# Self-Test: Binding a TonB-Dependent Receptor Plug Domain

The target is a bacterial TonB-dependent receptor plug domain-containing protein.

Target sequence: MRYFLTVLICLSVLTTSVAQDNKENSKEPTKKELKKLAKQRAKRIKAEAEAKKFNEFRIDINAPTVAQAIRQYLGAARVQGNNVILRDRSSMNTGSPYAVWDVDGAVRDTPPAGLDLTTIRYVKVLRSLSETNKYGFIGGAGVIVIKTALTYKE
Starting binder sequence: SPHHMSKAEREIIEILVRLAKRIMKEDLRELLRIFRDDPKIVRDTRDSILEIEGAESAAELAYVASEVLKRLTRLVKRRDPRKFDEYKEVMMSV

Predicted starting complex, target first:
Amino acid sequence: MRYFLTVLICLSVLTTSVAQDNKENSKEPTKKELKKLAKQRAKRIKAEAEAKKFNEFRIDINAPTVAQAIRQYLGAARVQGNNVILRDRSSMNTGSPYAVWDVDGAVRDTPPAGLDLTTIRYVKVLRSLSETNKYGFIGGAGVIVIKTALTYKE
Amino acid sequence: SPHHMSKAEREIIEILVRLAKRIMKEDLRELLRIFRDDPKIVRDTRDSILEIEGAESAAELAYVASEVLKRLTRLVKRRDPRKFDEYKEVMMSV
Repeated sequence: MRYFLTVLICLSVLTTSVAQDNKENSKEPTKKELKKLAKQRAKRIKAEAEAKKFNEFRIDINAPTVAQAIRQYLGAARVQGNNVILRDRSSMNTGSPYAVWDVDGAVRDTPPAGLDLTTIRYVKVLRSLSETNKYGFIGGAGVIVIKTALTYKE
Repeated sequence: SPHHMSKAEREIIEILVRLAKRIMKEDLRELLRIFRDDPKIVRDTRDSILEIEGAESAAELAYVASEVLKRLTRLVKRRDPRKFDEYKEVMMSV
């Protein structure tokens, strides 16, 4: 569709005409009141929609990236593009700032492409040196462990 | 009689607002496709869809849509200038 600006212009003309007809007794909201109201409603709708997005494994299967799909596990970690930055500050961070991915035992330094989000059964974020030690140097920025239905055992 | 909106006029305006929301959300969904590889643009576009959906009057929708257009224009121009022409084709077509 290619009408966003055109529709906005039409809508603005409509609101000007209505405001002129209802000039004082309608309690027409000011621009400041419109901003506050829109912000409050957007916040509420966003919170409700967010709560409904996750399946029983806390995965948003409709997310555009794996990082977004598993965001409940990431806490305050920063997402940059498709990558995750788990450590805010580290004097020991001498390589890539991005978390490494362990998907079903296959370790990779890029976000998993083509992963079927509906198959994810387990996510664990490894942040400390004691947790990442087994991955050697490449685990220094943290490791995101994903197990799918192929490898996950309860 | 005073220049109050009739019941029929209010209903027509509500239909027009609903139609405007539909069109605006469809354009924003196209942005999700175009910019799928940039999680920041995707997140802000999804938030914009929710802001459009939450507007309950023509005046509120006009305000919200104006703010969405300004915000997303700045964001796309800053983060992915290679695709800014494609953004403009969706959002600002003449």

Every structure here, and every gain, loss or lack of change in binding, is a computed estimate and not a laboratory measurement.

## Trial 1: p.Glu60Val/p.Tyr63Glu

Q: Would you expect p.Glu60Val/p.Tyr63Glu, two mutations in the binder's third helix, to help this binder engage the target?

A: No, the pair is predicted to hinder engagement, and the working design stays as it is. Before the change, the binder's Glu60 packs against target Leu37 and forms a salt bridge with target Arg41, while Tyr63 lies against target Lys31, Leu34 and Lys35. The variant's pose is too uncertain to read new contacts. Valine cannot pair with Arg41, which may be part of the cost, but the two mutations are not separated.

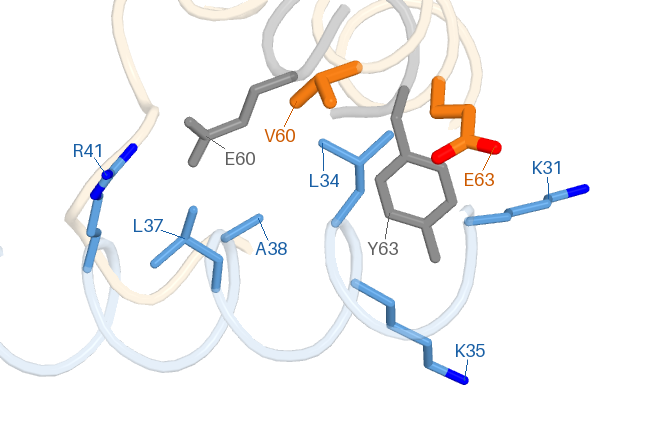
Close-up of p.Glu60Val/p.Tyr63Glu laid onto the earlier design's pose, with the old side chains gray, the new ones orange and target residues Lys31, Leu34, Lys35, Leu37, Ala38 and Arg41 blue. Each close-up shows one of several predicted models, with close polar atoms joined by dashes; only those that persist from model to model count as bonds in the text.

## Trial 2: p.Gly54Trp/p.Ala58Lys

Q: Tell me whether the p.Gly54Trp/p.Ala58Lys variant is predicted to gain or lose affinity for the target.

A: It is predicted to lose affinity, so neither mutation is kept. Gly54, in the binder's second helix, only grazes target Arg41 and Ile45. Ala58, in the third, lightly touches target Leu11, Leu14 and Thr15. No reliable pose shows where the new side chains go. Lysine brings charge to a mostly greasy patch, a plausible handicap, though the bulky tryptophan could equally be to blame.

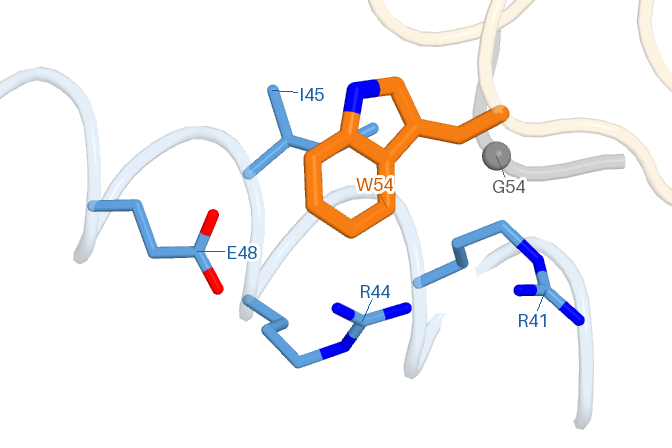
Close-up of p.Gly54Trp with target residues Arg41, Arg44, Ile45 and Glu48.

## Trial 3: p.Asp27Glu

Q: How would you describe the predicted impact of p.Asp27Glu, in the binder's first helix, on binding?

A: Negligible, most likely; the working design keeps Asp27. The Asp27 side chain hydrogen-bonds to the backbone of target Arg2, Tyr3 and Phe4 and packs on Met1 and Phe4. In the model, Glu27 keeps only the bond to the Tyr3 backbone, and packs on Arg2 and Phe4. Glutamate has the same negative charge on a slightly longer side chain, which may be why the swap is tolerated despite the lost bonds.

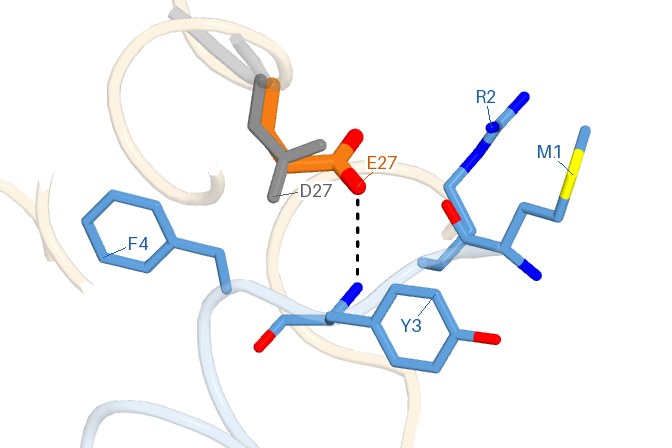
Close-up of p.Asp27Glu with target residues Met1, Arg2, Tyr3 and Phe4.

## Trial 4: p.Glu56Trp/p.Ala59Asn

Q: Could p.Glu56Trp/p.Ala59Asn give the binder a tighter hold on the target?

A: No, a looser hold is predicted, and both mutations are dropped. Glu56 sits in a binder loop, in a salt bridge with target Arg41; Ala59, in the third helix, just brushes target Thr15 and Leu34. The variant has no dependable pose. Tryptophan carries no charge to offer Arg41, a likely drawback, but the contribution of Asn59 cannot be told apart from it.

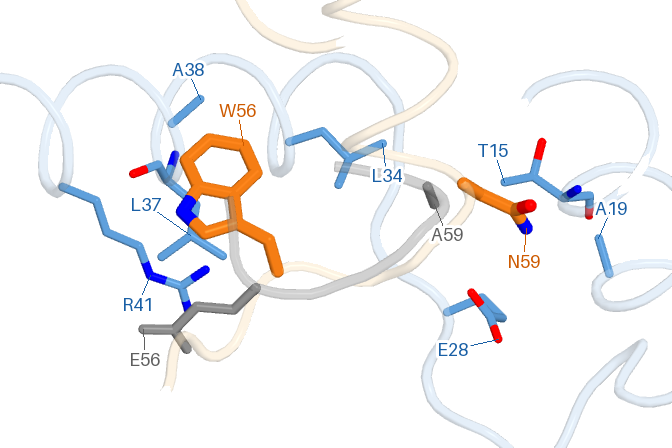
Close-up of p.Glu56Trp/p.Ala59Asn laid onto the earlier design's pose, with target residues Thr15, Ala19, Glu28, Leu34, Leu37, Ala38 and Arg41.

## Trial 5: p.Ala20Tyr/p.Arg46Tyr

Q: Which direction does predicted binding move with p.Ala20Tyr/p.Arg46Tyr?

A: Downward, so the working design is unchanged. Ala20, in the binder's first helix, makes slight contact with target Val7, and Arg46, in the second, has no lasting contact at this stage. The variant's pose is not trustworthy enough to show what the tyrosines do. Tyrosine is far larger than alanine, so crowding at position 20 is possible, but the contacts do not settle it.

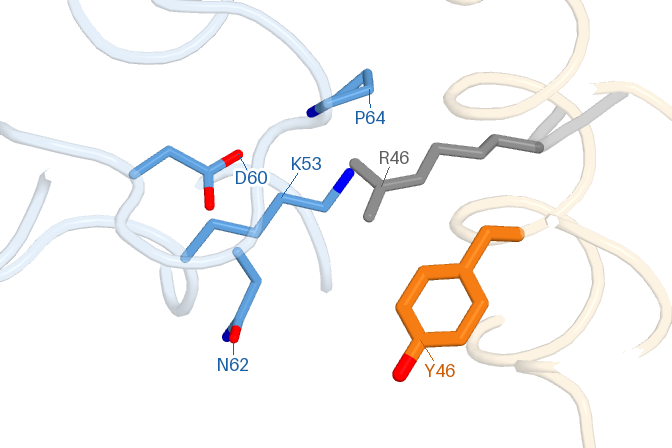
Close-up of p.Arg46Tyr laid onto the earlier design's pose, with target residues Lys53, Asp60, Asn62 and Pro64.

## Trial 6: p.Leu50Asn

Q: By prediction, does the p.Leu50Asn variant still hold onto the target as well as before?

A: Yes, and much better. Asn50 joins the working design and is carried into the trials that follow. In the binder's second helix, Leu50 packs on target Ile45 and Lys46; Asn50 keeps only Ile45. Elsewhere, binder Arg29 gains a hydrogen bond to target Asn62, Leu32 packs on Asn62, and Arg36 packs on Pro64. A polar side chain may suit the surroundings of charged Lys46 better than leucine, but that does not explain the distant gains.

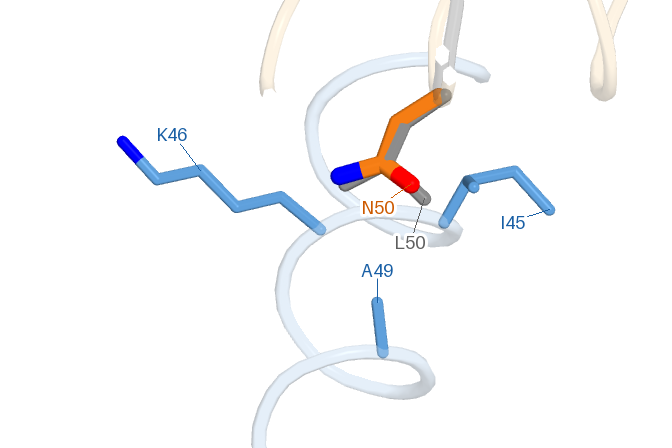
Close-up of p.Leu50Asn, with the old binder laid onto the new pose and target residues Ile45, Lys46 and Ala49.

## Trial 7: p.Leu28Ile

Q: Would you expect p.Leu28Ile, in the binder's first helix, to help this binder engage the target?

A: No, it is predicted to hinder engagement, and Leu28 stays. Both side chains pack on target Phe4, and both are greasy and equal in size, so the direct contact does not explain the drop. The model does lose contacts elsewhere: Asp27's bond to the Arg2 backbone, Arg29's bond to Asn62, and Leu32's packing on Asn62. Isoleucine's different shape may matter, but that is only a guess.

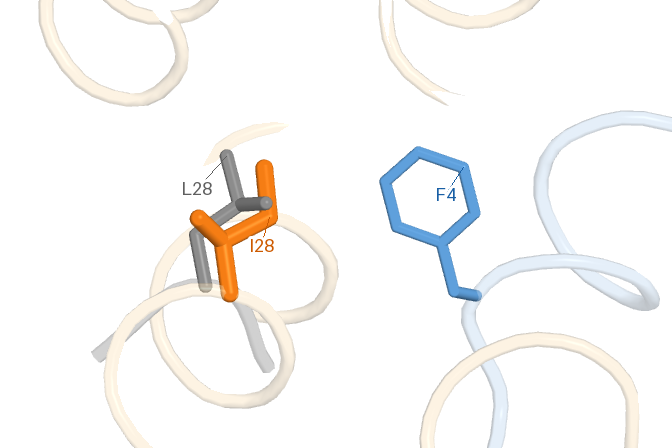
Close-up of p.Leu28Ile with target residue Phe4.

## Trial 8: p.Asn50Lys

Q: Tell me whether the p.Asn50Lys variant is predicted to gain or lose affinity for the target.

A: It is predicted to lose a great deal of affinity, so Asn50 remains. Asn50 packs on target Ile45, with Lys46 close by. No confident placement of Lys50 emerges. The probable problem is charge: a positive side chain arrives where the target is already positive.

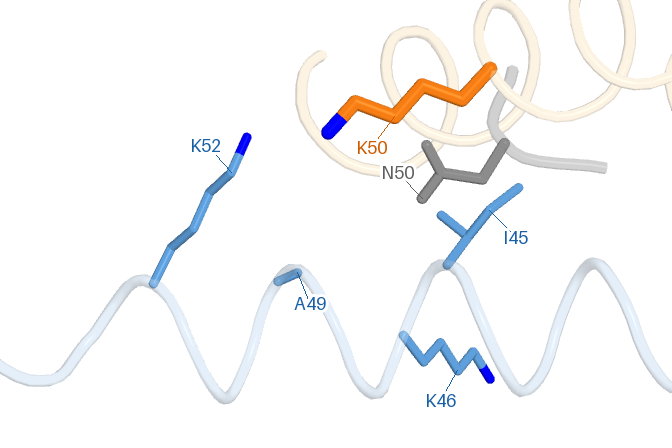
Close-up of p.Asn50Lys with target residues Ile45, Lys46, Ala49 and Lys52.

## Trial 9: p.Leu32Ser

Q: How would you describe the predicted impact of p.Leu32Ser, in the binder's first helix, on binding?

A: Strongly negative, most likely; Leu32 is retained. Leu32 packs on target Asn62 and Pro64, whereas Ser32 has no steady contact with the target. Nearby, Arg29 loses its hydrogen bond to Asn62, and Arg36 its packing on Pro64 and Thr65. Serine is probably too small and too polar to replace leucine's greasy surface.

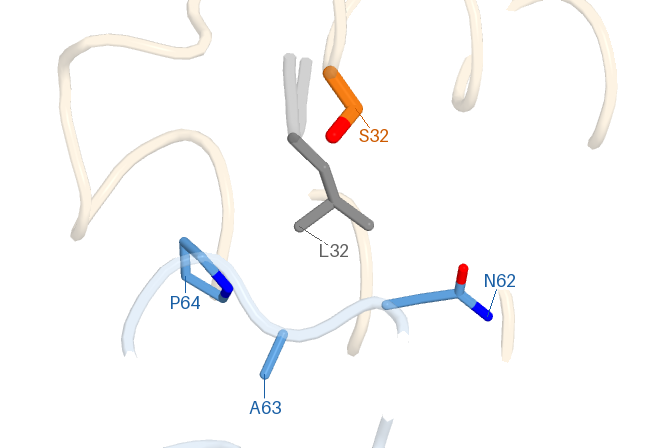
Close-up of p.Leu32Ser with target residues Asn62, Ala63 and Pro64.

## Trial 10: p.Leu32Gln/p.Arg33Gln

Q: Could p.Leu32Gln/p.Arg33Gln give the binder a tighter hold on the target?

A: No, a much looser hold is predicted, and neither glutamine is kept. Leu32's packing on target Asn62 and Pro64 disappears, as does Arg33's faint touch on Pro64 and Leu115. The Arg29 and Arg36 contacts seen in the working design go too, while binder Glu30 gains a salt bridge with target Arg2. Glutamine is longer than serine but still polar, which hints that position 32 needs greasiness, though Arg33Gln may share the blame.

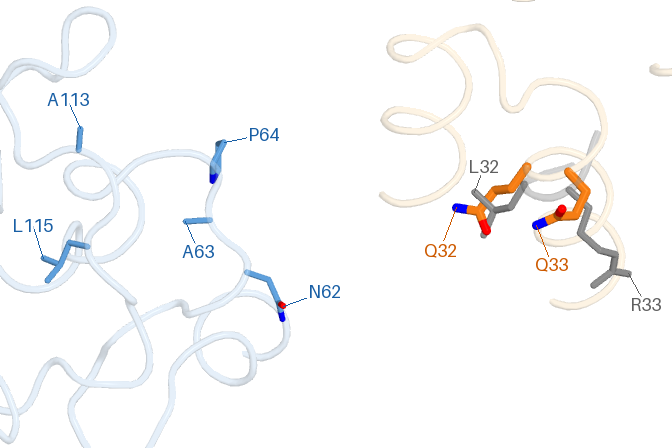
Close-up of p.Leu32Gln/p.Arg33Gln with target residues Asn62, Ala63, Pro64, Ala113 and Leu115.

## Trial 11: p.Leu28Thr/p.Asp47Tyr

Q: Which direction does predicted binding move with p.Leu28Thr/p.Asp47Tyr?

A: Sharply downward, and the working design stands. Thr28 merely grazes target Phe4, where Leu28 packs firmly. In the second helix, Asp47's salt bridge with target Lys46 gives way to Tyr47 packing on Lys46 and Ala49. A few contacts appear elsewhere, but Arg29 and Leu32 lose theirs with Asn62. Threonine is smaller and more polar than leucine, and tyrosine lacks aspartate's charge; either could contribute, and the trial cannot say which dominates.

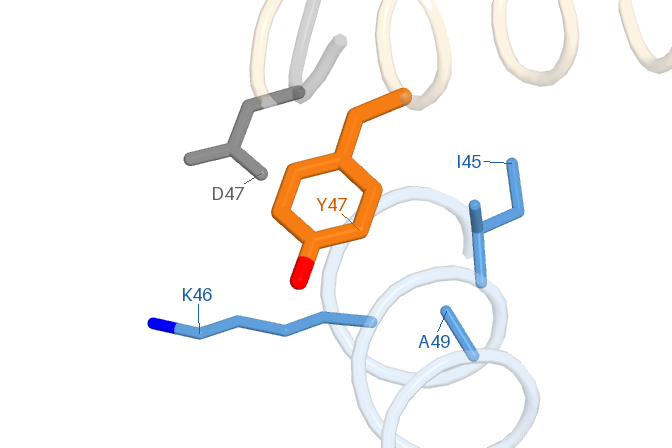
Close-up of p.Asp47Tyr with target residues Ile45, Lys46 and Ala49.

## Trial 12: p.Leu16Ala/p.Leu61Val

Q: By prediction, does the p.Leu16Ala/p.Leu61Val variant still hold onto the target as well as before?

A: No, it holds on far less well, so both leucines stay. Leu16, in the binder's first helix, lightly touches target Leu14, and Ala16 loses that touch. Val61, in the third, still packs on target Leu11 as Leu61 does. Contacts from Asp27, Arg29 and Leu32 are also lost. Both replacements are smaller, which may loosen the fit, but the direct changes look too modest to explain so large a drop.

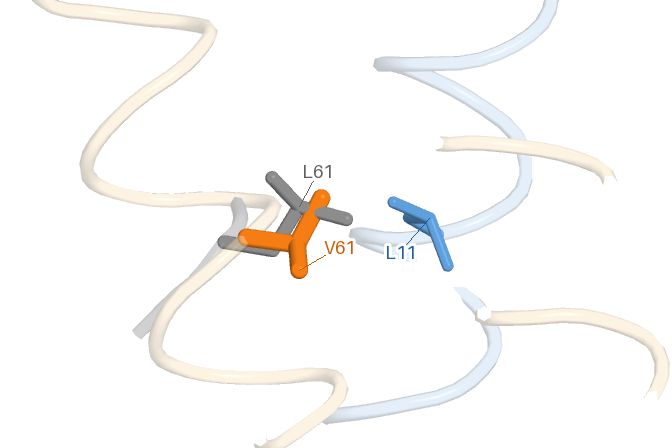
Close-up of p.Leu61Val with target residue Leu11.

## Trial 13: p.Arg33Met/p.Asn50Thr

Q: Would you expect p.Arg33Met/p.Asn50Thr to help this binder engage the target?

A: No, the pair is predicted to hinder engagement severely, and it is not adopted. Met33 loses Arg33's weak touch on target Pro64 and Leu115. Thr50 actually packs on more of the target than Asn50 does, reaching Ala42 and Lys46 as well as Ile45. Meanwhile Arg29, Leu32 and Arg36 lose contacts with Asn62 and Pro64. More packing at position 50 evidently does not guarantee a better prediction, and the cause remains unresolved.

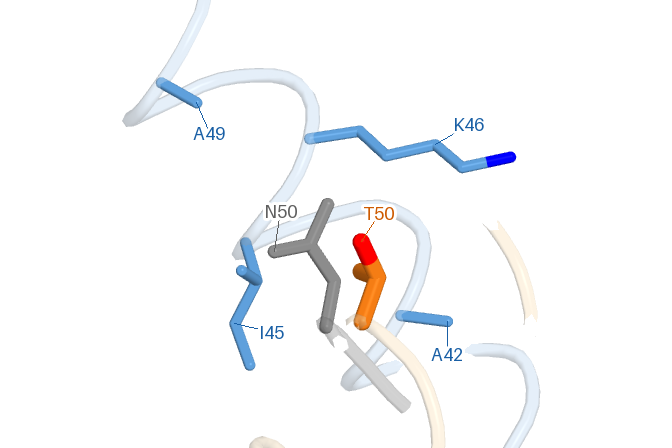
Close-up of p.Asn50Thr with target residues Ala42, Ile45, Lys46 and Ala49.

## Trial 14: p.Ala20Thr/p.Tyr63Phe

Q: Tell me whether the p.Ala20Thr/p.Tyr63Phe variant is predicted to gain or lose affinity for the target.

A: Neither; predicted affinity is about the same, and the working design keeps Ala20 and Tyr63. Ala20 packs on target Leu11, Thr20 on Val7 instead. Phe63 still packs on target Leu34 and Lys35 but gives up Lys31 and Ala38. Phenylalanine keeps the aromatic ring and loses only the hydroxyl, which probably helps explain the small effect.

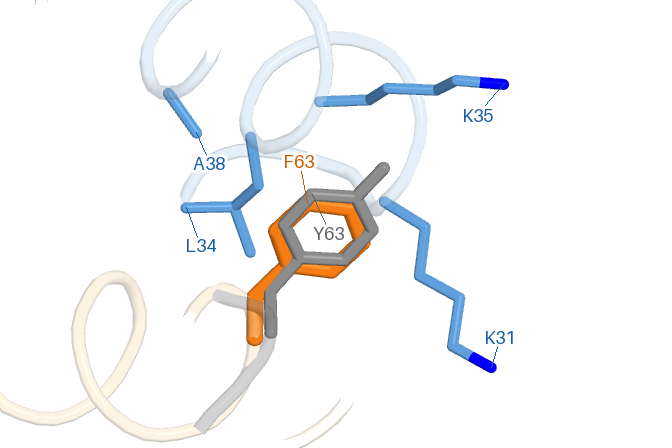
Close-up of p.Tyr63Phe with target residues Lys31, Leu34, Lys35 and Ala38.

## Trial 15: p.Arg46His

Q: How would you describe the predicted impact of p.Arg46His on binding?

A: Strongly negative, most likely, so Arg46 remains. In the current working design, Arg46 forms a salt bridge with target Asp60, hydrogen-bonds to the backbone of Asn62 and packs on it, despite like-charged Lys53 nearby. His46 has no steady contact, and Arg29, Leu32 and Arg36 lose theirs around Asn62 and Pro64. Histidine is shorter and usually mostly uncharged, so it is probably a poor partner for Asp60.

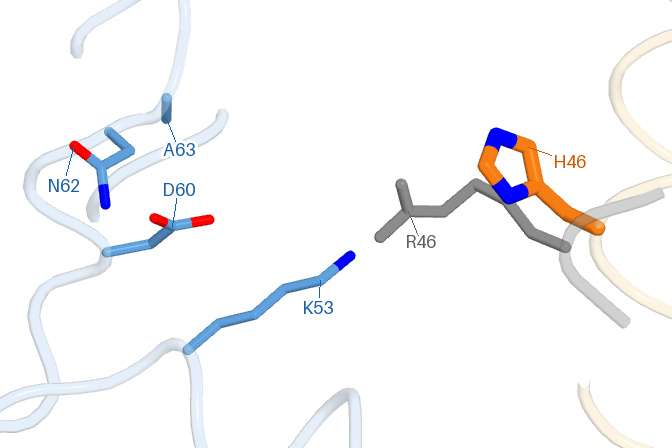
Close-up of p.Arg46His with target residues Lys53, Asp60, Asn62 and Ala63.

## Trial 16: p.Arg36Trp/p.Val94Leu

Q: Could p.Arg36Trp/p.Val94Leu, two mutations in binder loops, give the binder a tighter hold on the target?

A: Yes, a much tighter hold is predicted, and both mutations enter the working design. Arg36 packs on target Pro64 and Thr65 and hydrogen-bonds to Asn82. Trp36 gives up that bond but packs on all three and on Gly81. Leu94 packs on target Leu5, where Val94 only skims Thr6. Tryptophan's broad aromatic surface probably suits this patch, though the pair was not split, so the credit is shared.

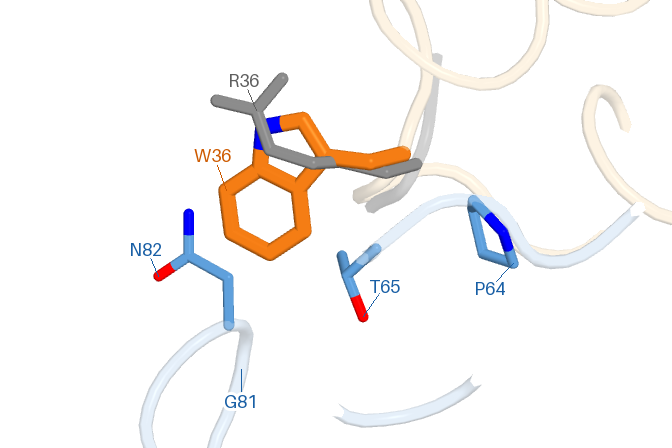
Close-up of p.Arg36Trp with target residues Pro64, Thr65, Gly81 and Asn82.

## The best design

The best predicted design carries p.Leu50Asn, p.Arg36Trp and p.Val94Leu, and is expected to bind far better than the start.

Final binder sequence: SPHHMSKAEREIIEILVRLAKRIMKEDLRELLRIFWDDPKIVRDTRDSINEIEGAESAAELAYVASEVLKRLTRLVKRRDPRKFDEYKEVMMSL

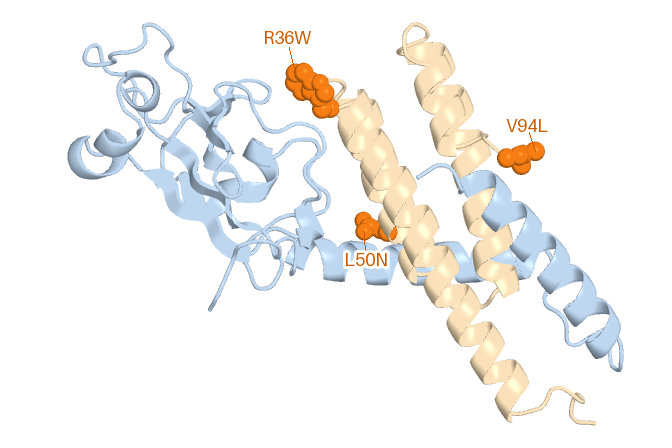
The whole final complex, with the target pale blue, the binder pale orange and the side chains that differ from the start shown as orange spheres.

## What this target wants from a binder

The predictions favor a greasy first helix, with Leu28 on target Phe4 and Leu32 near Asn62 and Pro64. Serine at position 32 fares far worse alone, and even isoleucine at 28 costs something. Asp27 reaches the backbone at the start of the target chain, and glutamate serves about as well there.

Around target Asp60 and Asn62, the predictions favor a long, positive side chain: Arg46, which histidine cannot replace. Next to it, a broad aromatic at position 36 appears to suit Pro64 through Asn82, with the caveat that Trp36 arrived together with Leu94.

The target helix bearing Arg41, Arg44 and Lys46 favors acidic partners, and the final model has Asp47, Glu56 and Glu60 in salt bridges there. Replacing any of them coincided with weaker predicted binding, though always alongside a second mutation. At position 50, asparagine is preferred over leucine and strongly over lysine; threonine was tried only with Arg33Met, in a pair that did poorly. Position 63 seems content with either tyrosine or phenylalanine.

What to avoid, then, is positive charge at position 50, small or polar replacements for Leu32, and the loss of Arg46. Contact counting alone is also a poor guide, since some variants keep or even add local packing and are still predicted to bind worse.